Designing a minibinder against a DUF4142 domain protein

The binder covers a helical surface near the C-terminus of its target, a DUF4142 domain-containing protein from a Burkholderiales bacterium. Small alanines and prolines lie there among charged and polar side chains, several of them glutamates.

Target sequence: MKLKHIALVAALMSGGILTATPINAADNVDKAAMRQAGGQVAEQDKKFALEAGKIGMAEVAAGKQAAEKGTAPVKEFGQHMVQDHGMANKKLMQIAEDKGIQLPQQVDKKHQKIMDKMADMSGANFDKEYLDAQVKDHKKAIKVFEKQAEDGKDPALKQFAAETLPTLQEHLKMAQDLRKKMAKA

Starting binder, 69 residues: MKTPEELYAELLRALGDPRPENLSRAVRLLRLYLEAAEATGADPSDVDEARREYRRGMERFRRAWEAAQ

Modelled complex:
Amino acid sequence: MKLKHIALVAALMSGGILTATPINAADNVDKAAMRQAGGQVAEQDKKFALEAGKIGMAEVAAGKQAAEKGTAPVKEFGQHMVQDHGMANKKLMQIAEDKGIQLPQQVDKKHQKIMDKMADMSGANFDKEYLDAQVKDHKKAIKVFEKQAEDGKDPALKQFAAETLPTLQEHLKMAQDLRKKMAKA
Amino acid sequence: MKTPEELYAELLRALGDPRPENLSRAVRLLRLYLEAAEATGADPSDVDEARREYRRGMERFRRAWEAAQ
């Protein structure tokens, strides 16, 4: 069965989160009042944004480490993680800024400990630890994003979660396949 | 239990009608489709098509939400 990819590919490439340009300075006062009065997000939406921010930072950091320390196929996978999660992180940052949510600025302690443990690893030893973590972390991330897409209250964060899910699912499949291939080698 | 083909047809219907309630439905249908496709050994090219159609549908939901603002 053939798949057609036509001019809509360009629309899909531009189908990311639109960057909203702030209105002029006079409107900034009104925008701040509007955010305080009507822009409040539900606690569950804020919790998702914070958790997604932690996940995205950890995945970029771990992917950079993989791009340096893994075997060739894991270096390539790590570069792919940096690219995809970097894009998702930019979209989330814009949404969080628009909603007055402060995202984490540092990799959390849990993920930092994992990266520190792996700092002296390379090659096949690095690959095993990285791919095991990737499978576990993406399974968890998929559940977090599914819950937000289905049960969240904020339209922008629901849309972000729903848009990101196929990327997370593809990443999980890639990590599982790489782990299986390397276990047989 | 629905087949990958039945789930995909339902997914396309949800994606074709970008009302807010269909966003949640499309998310659930993609999950169920992917589970059924794995269980039945579906052709990888069909799974890739389903993901691409889902992404196109998400663009439709985003545009509909933006137009309603």

The binder meets this surface with its second and third helices. All structures and effects on binding described here are computed, not measured. Each round makes substitutions in the parent sequence, meaning the best design so far, and is compared with it.

Q: Does a binder with tyrosine in place of Val27, asparagine in place of Arg28 and isoleucine in place of Asp46 bind more weakly?

A: Yes, it is predicted to bind much more weakly. Val27 sits against the target's Ala149, Glu150, Ala162 and Leu165, whereas Arg28 only grazes Glu150 and Asp46 has no regular partner. The variant cannot be placed reliably. Tyrosine may crowd the valine's site, but the three effects cannot be separated.

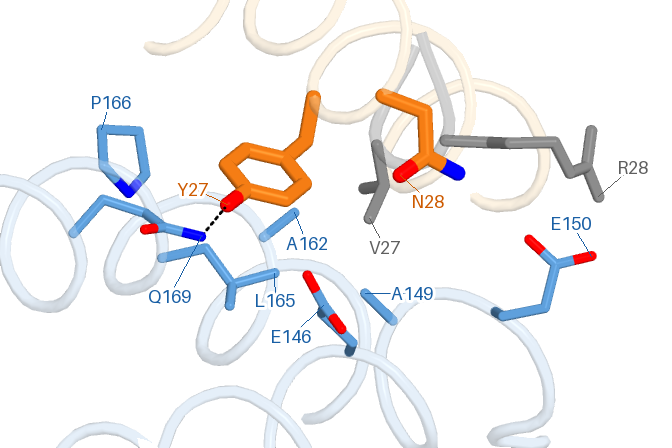
Tyrosine in place of Val27 and asparagine in place of Arg28 near target Ala149, Glu150 and Ala162, with old side chains gray, new ones orange and target residues blue. The close-ups each come from a single predicted structure, whose polar contacts are dashed; the text follows the consensus of the predictions, so the two can differ.

Q: Is alanine in place of Ser45 likely to gain or lose affinity?

A: It is predicted to lose a great deal. Ser45, in the binder's third helix, has no lasting contact with the target, yet the variant has no dependable bound position. The contacts do not explain this.

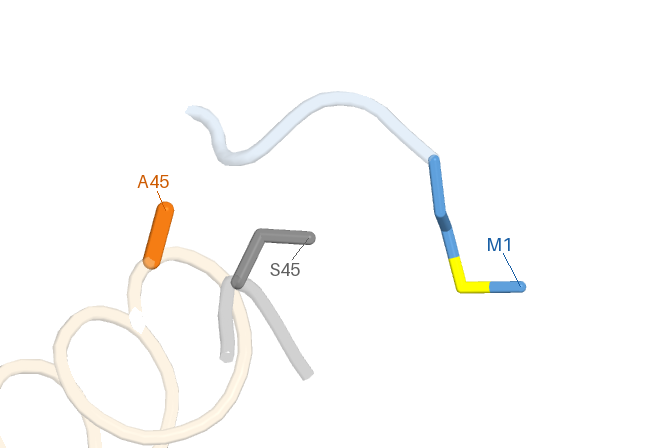
Alanine in place of Ser45, overlaid on the parent's pose, with target Met1.

Q: Where does phenylalanine in place of Tyr54 land relative to the parent sequence?

A: Above it in predicted binding, and the substitution is kept. Tyr54, in the third helix, rests on the target's Ala162 and Pro166 and hydrogen-bonds to the Ala162 backbone. Phenylalanine retains only the Pro166 contact. A nonpolar ring against proline seems sufficient, and the hydroxyl's bond may not repay the cost of shedding water.

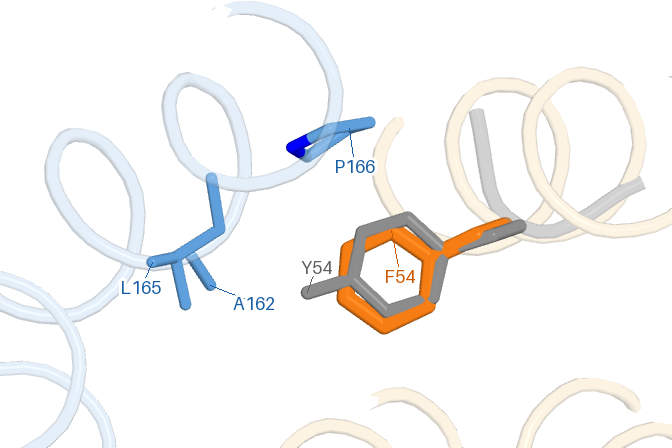
Phenylalanine in place of Tyr54, with target Ala162, Leu165 and Pro166.

Q: Does alanine in place of Arg31 make binding tighter or looser?

A: Far looser, in the model. From the second helix, Arg31 forms salt bridges with the target's Glu146 and Glu150. Alanine hardly reaches Glu146 and the binder shifts, suggesting that the charge pairing anchors it.

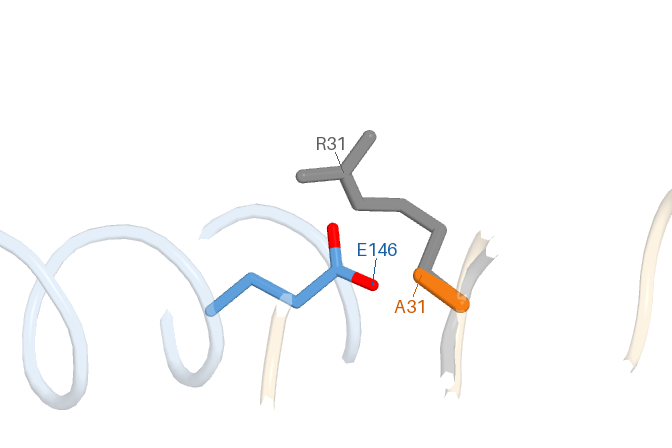
Alanine in place of Arg31 near target Glu146, with the parent overlaid on the variant's pose.

Q: Does isoleucine in place of Met58 weaken binding?

A: Yes, sharply, according to the prediction. Met58, in the third helix, lies on the target's Ala162 and Glu163, with a backbone hydrogen bond to Gln159. Isoleucine touches all three but loses that bond, and the binder's Leu23 and Val27 come away from Ala162. The branched side chain may disturb how this parent settles.

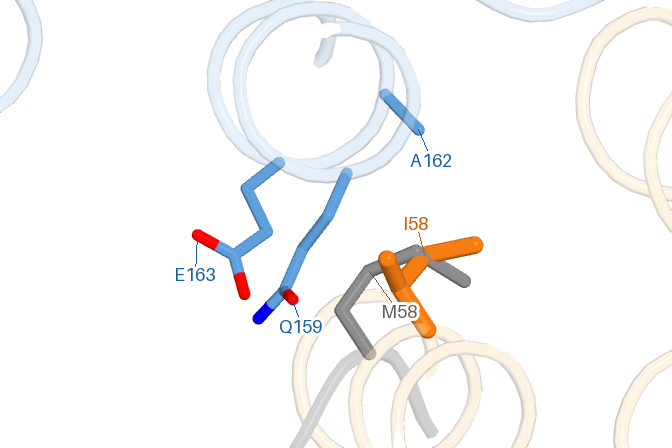
Isoleucine in place of Met58, with target Gln159, Ala162 and Glu163.

Q: Is affinity likely to rise or fall with lysine in place of Arg28, serine in place of Met58 and glutamate in place of Gln69?

A: It is expected to fall steeply. Position 28 still just brushes the target's Glu150, and position 69, at the binder's tail, stays clear. Ser58 scarcely reaches Gln159, Ala162 or Glu163, while the binder's Val27 and Arg31 lose some packing. The shortened side chain at 58 is the likeliest cause, though it is not tested alone.

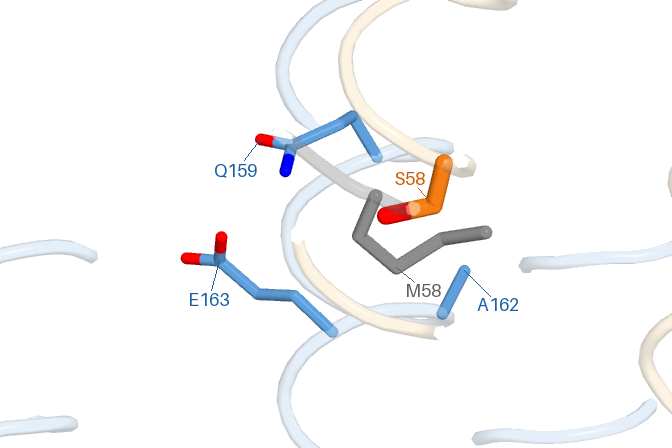
Serine in place of Met58, with target Gln159, Ala162 and Glu163.

Q: How does methionine in place of Arg51 compare with the parent sequence?

A: It lands far above it in predicted binding and is carried forward alongside Phe54. Arg51, in the third helix, leans on the target's Pro166 and Glu170 without forming a salt bridge. Methionine lies against Pro166 and Gln169, and the binder's Ser24 gains hydrogen bonds to Lys158 and the Ala149 backbone. A flexible nonpolar chain probably suits the proline better than an unpaired charge does.

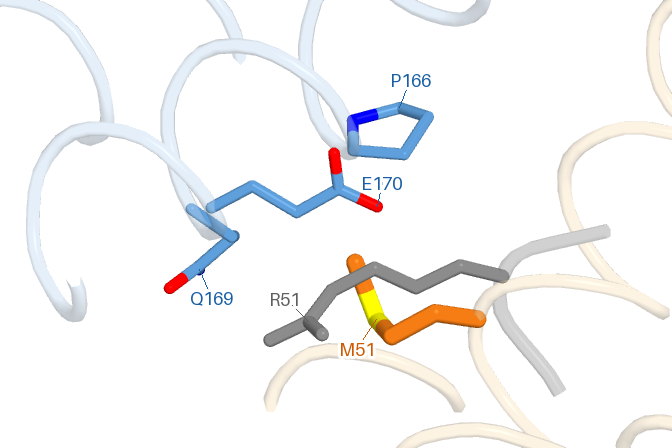
Methionine in place of Arg51, with target Pro166, Gln169 and Glu170.

Q: With phenylalanine in place of Leu23, does the binder hold more tightly or more loosely?

A: Neither; it is predicted to bind about as well, so the parent stays. Leu23, in the second helix, contacts the target's Lys158 and Ala162. The ring adds Gln159, and the binder's Phe54 reaches Ala162, but Val27 leaves Ala162 and Leu165, and Ser24 loses its Ala149 bond. Gains and losses appear to cancel.

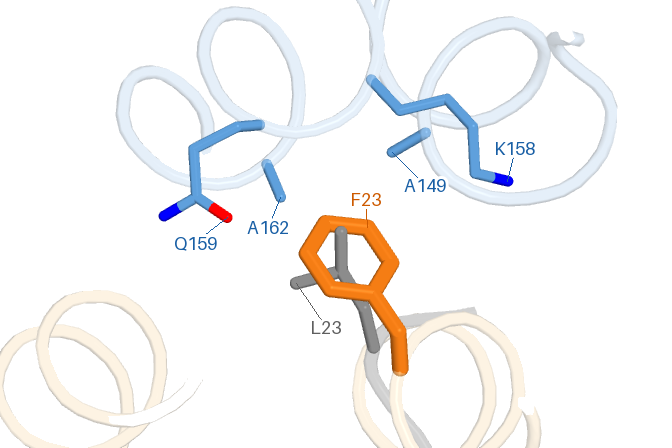
Phenylalanine in place of Leu23, with target Ala149, Lys158, Gln159 and Ala162.

Q: Is binding weakened by combining phenylalanine in place of Leu23, lysine in place of Arg28 and alanine in place of Trp65?

A: No, computed binding looks unaffected, and the parent stays. Phe23 makes the same trade as before. Lys28 has less contact with the target's Glu150 than arginine, and Ala65 gives up the tryptophan's hold on Pro155 and Ala156. Since Phe23 alone is also neutral, these edge contacts seem dispensable here.

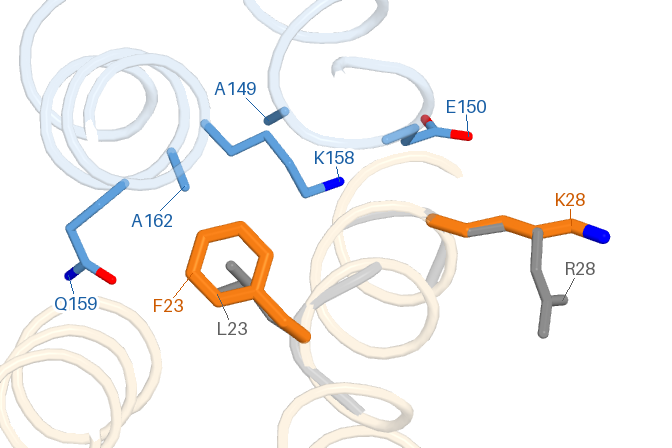
Phenylalanine in place of Leu23 and lysine in place of Arg28 near target Glu150, Lys158 and Ala162, with the parent overlaid on the variant's pose.

Q: Now that the parent carries Met51, is isoleucine in place of Met58 likely to gain or lose affinity?

A: Likely neither; predicted affinity holds, and Met58 stays. This time isoleucine preserves both the backbone bond to the target's Gln159 and the packing on Ala162 and Glu163. The binder's Glu59 nears the like-charged Glu163 and Ser24 loses its Ala149 bond, at no evident cost. A substitution's effect can depend on the surrounding sequence.

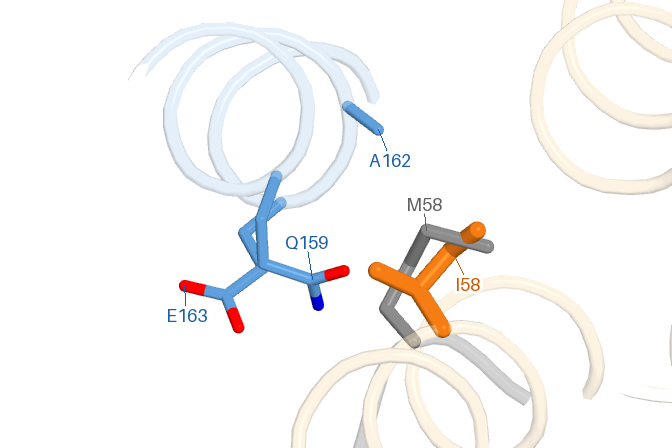
Isoleucine in place of Met58 in the Met51 binder, with target Gln159, Ala162 and Glu163.

Q: Where does valine in place of Arg31 land against the parent sequence?

A: Far below it in modelled binding. Valine still touches the target's Glu146 but cannot form the salt bridges to Glu146 and Glu150. Nonpolar contact appears to be a poor replacement for charge here.

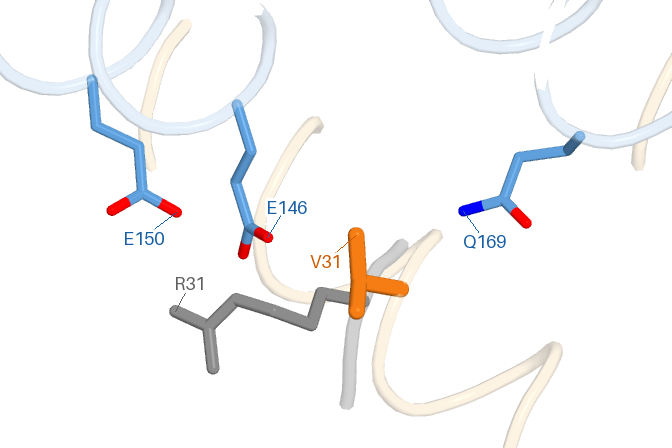
Valine in place of Arg31, with target Glu146, Glu150 and Gln169.

Q: Does tryptophan in place of Phe61 tighten or loosen binding?

A: It loosens predicted binding considerably. Phe61, in the third helix, only skims the target's Gln159. Tryptophan presses against it, but the binder's Ser24 loses its bonds to Ala149 and Lys158, and Glu59 approaches Glu163. Closer contact here may unseat the binder elsewhere.

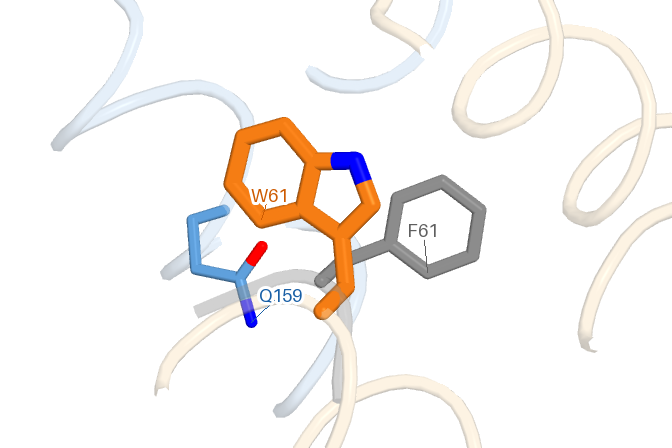
Tryptophan in place of Phe61 near target Gln159, with the parent overlaid on the variant's pose.

Q: Does isoleucine in place of Arg55 weaken binding?

A: No, the prediction is about level, and Arg55 stays. This third-helix arginine rests on the target's Pro166, hydrogen-bonds to Thr167 and forms a salt bridge with Glu170. Isoleucine keeps only the proline contact, so the polar links seem optional.

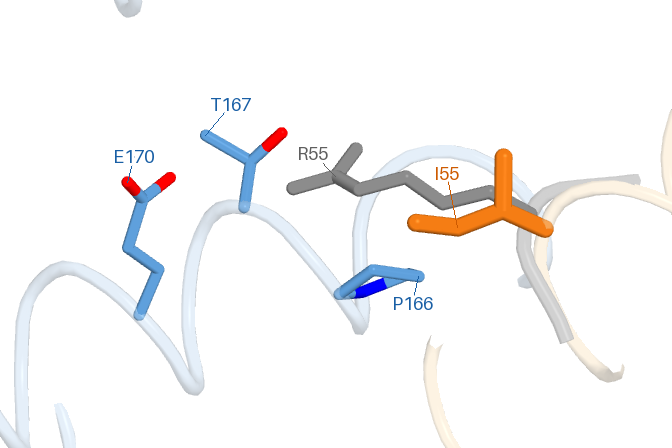
Isoleucine in place of Arg55, with target Pro166, Thr167 and Glu170.

Q: Should tyrosine in place of Met58 gain or lose affinity?

A: It is predicted to lose heavily. Methionine fits against the target's Gln159, Ala162 and Glu163, whereas the tyrosine variant yields no trustworthy complex. A large rigid ring may not fit there.

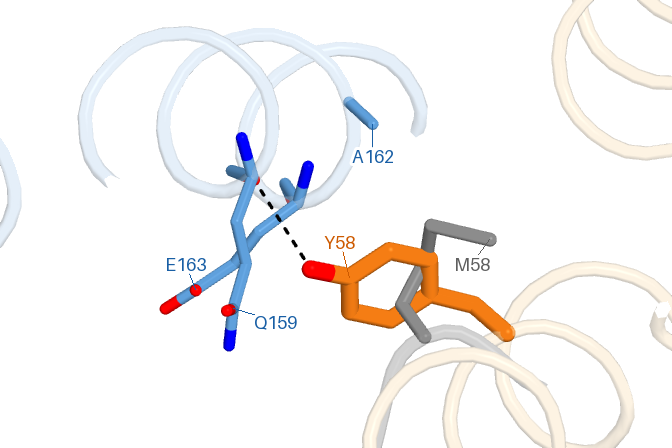
Tyrosine in place of Met58, with target Gln159, Ala162 and Glu163.

Q: Where does tyrosine in place of Arg31 stand relative to the parent sequence?

A: Far below it in computed binding. Its placement on the target is uncertain, so new contacts cannot be read. Like alanine and valine, tyrosine offers no positive charge to the target's Glu146 and Glu150, which plausibly explains all three losses.

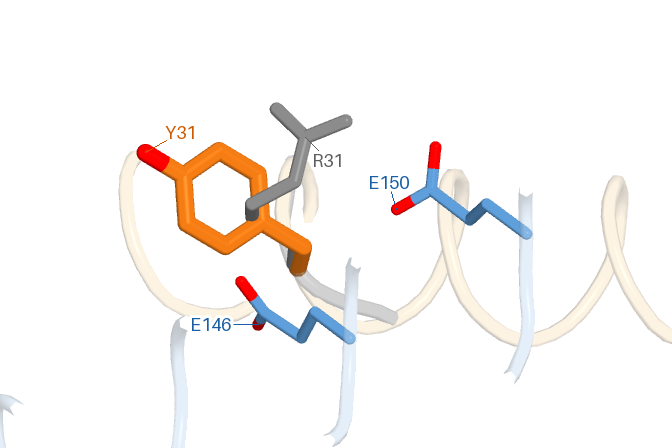
Tyrosine in place of Arg31, overlaid on the parent's pose, with target Glu146 and Glu150.

Q: Does leucine in place of Arg55 give tighter or looser binding?

A: Looser, as modelled. Like isoleucine, leucine keeps the target's Pro166 and gives up Thr167 and Glu170. The binder's Ser24 also loses its Ala149 bond, but other variants tolerate that, so the contacts do not clearly explain why leucine fares worse.

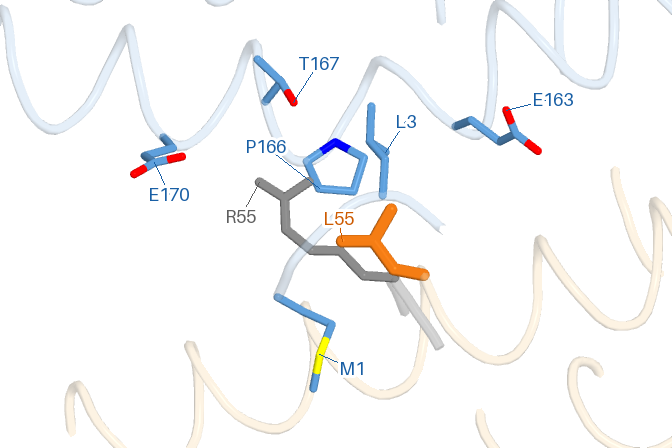
Leucine in place of Arg55, with target Pro166, Thr167 and Glu170.

Q: Does glutamate in place of Phe61 weaken binding?

A: Yes, greatly, in the prediction. Like tryptophan, glutamate makes fuller contact with the target's Gln159 while the binder's Glu59 nears Glu163, and Ser24 suffers again, this time losing its packing on Glu150. Two such different replacements suggest that phenylalanine helps seat the binder despite touching so little.

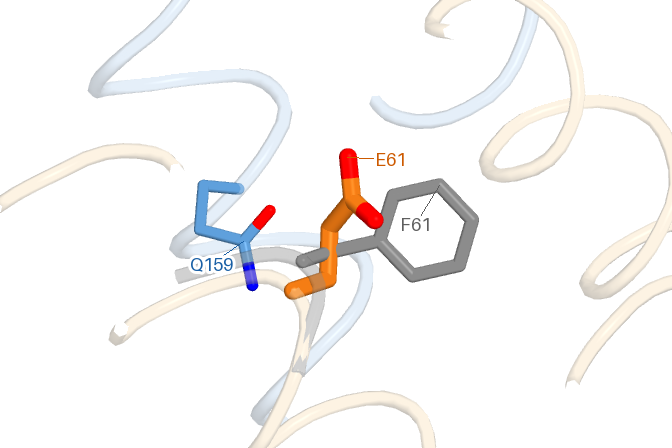
Glutamate in place of Phe61, with target Gln159.

Q: Is affinity likely to be gained or lost with phenylalanine in place of Leu23, tryptophan in place of Leu30 and asparagine in place of Leu34?

A: It is predicted to be gained, and all three are kept. In the second helix, Leu30 has no regular target contact, but tryptophan lies against the target's Gln169 and hydrogen-bonds to it. Asn34 largely gives up leucine's contact with that glutamine. Phe23 again adds Gln159 at the expense of Val27 and Ser24 contacts, and the binder's Met51 reaches Glu170. Because Phe23 alone is neutral, the rearrangement around Gln169 is a plausible source, but no single substitution can be credited.

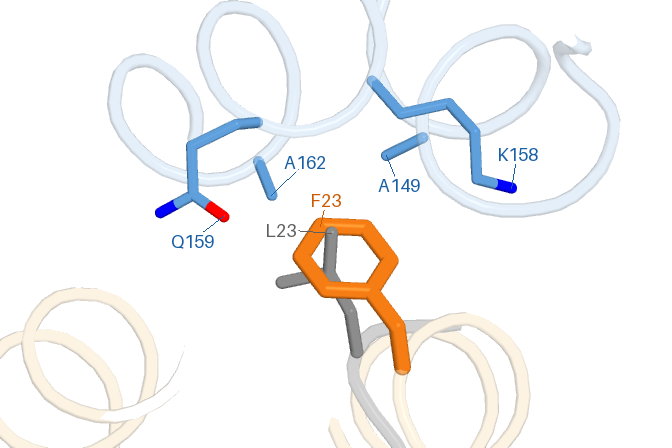
Phenylalanine in place of Leu23, with target Ala149, Lys158, Gln159 and Ala162.

This variant is the best overall, with a confidently modelled interface and far better predicted binding than the start. It carries Phe23, Trp30, Asn34, Met51 and Phe54.

Final sequence: MKTPEELYAELLRALGDPRPENFSRAVRLWRLYNEAAEATGADPSDVDEAMREFRRGMERFRRAWEAAQ

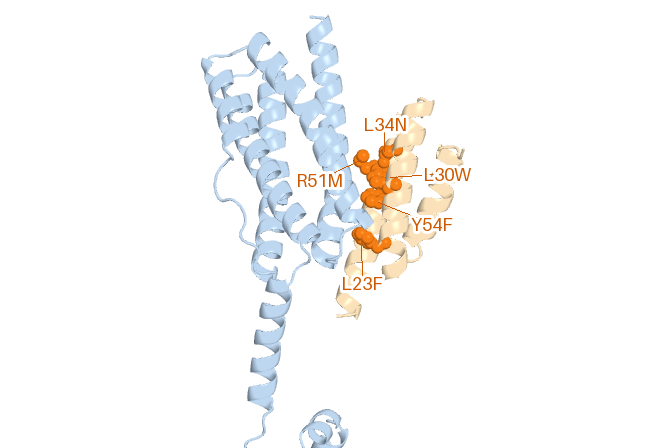
The whole final complex, with the target pale blue, the binder pale orange and side chains that differ from the start as orange spheres.

For this target, the predictions favor arginine at binder position 31, facing Glu146 and Glu150, and nonpolar side chains, Met51 and Phe54, against Pro166. They favor a medium-sized nonpolar residue at 58 over the target's Ala162, with methionine more dependable than isoleucine. The best design also has Trp30 meeting Gln169, supported only together with Phe23 and Asn34, and retains Val27 against Ala149, Ser24 bonded to Glu150 and Lys158, and Arg62 paired with Glu163.

There seems to be some freedom for leucine or phenylalanine at binder position 23, arginine or isoleucine at 55, and a smaller residue at 65. The predictions argue against uncharged residues at 31, tyrosine and probably serine at 58, leucine at 55, and tryptophan or glutamate at 61. They also favor keeping Ser45, although it makes no steady contact with the target.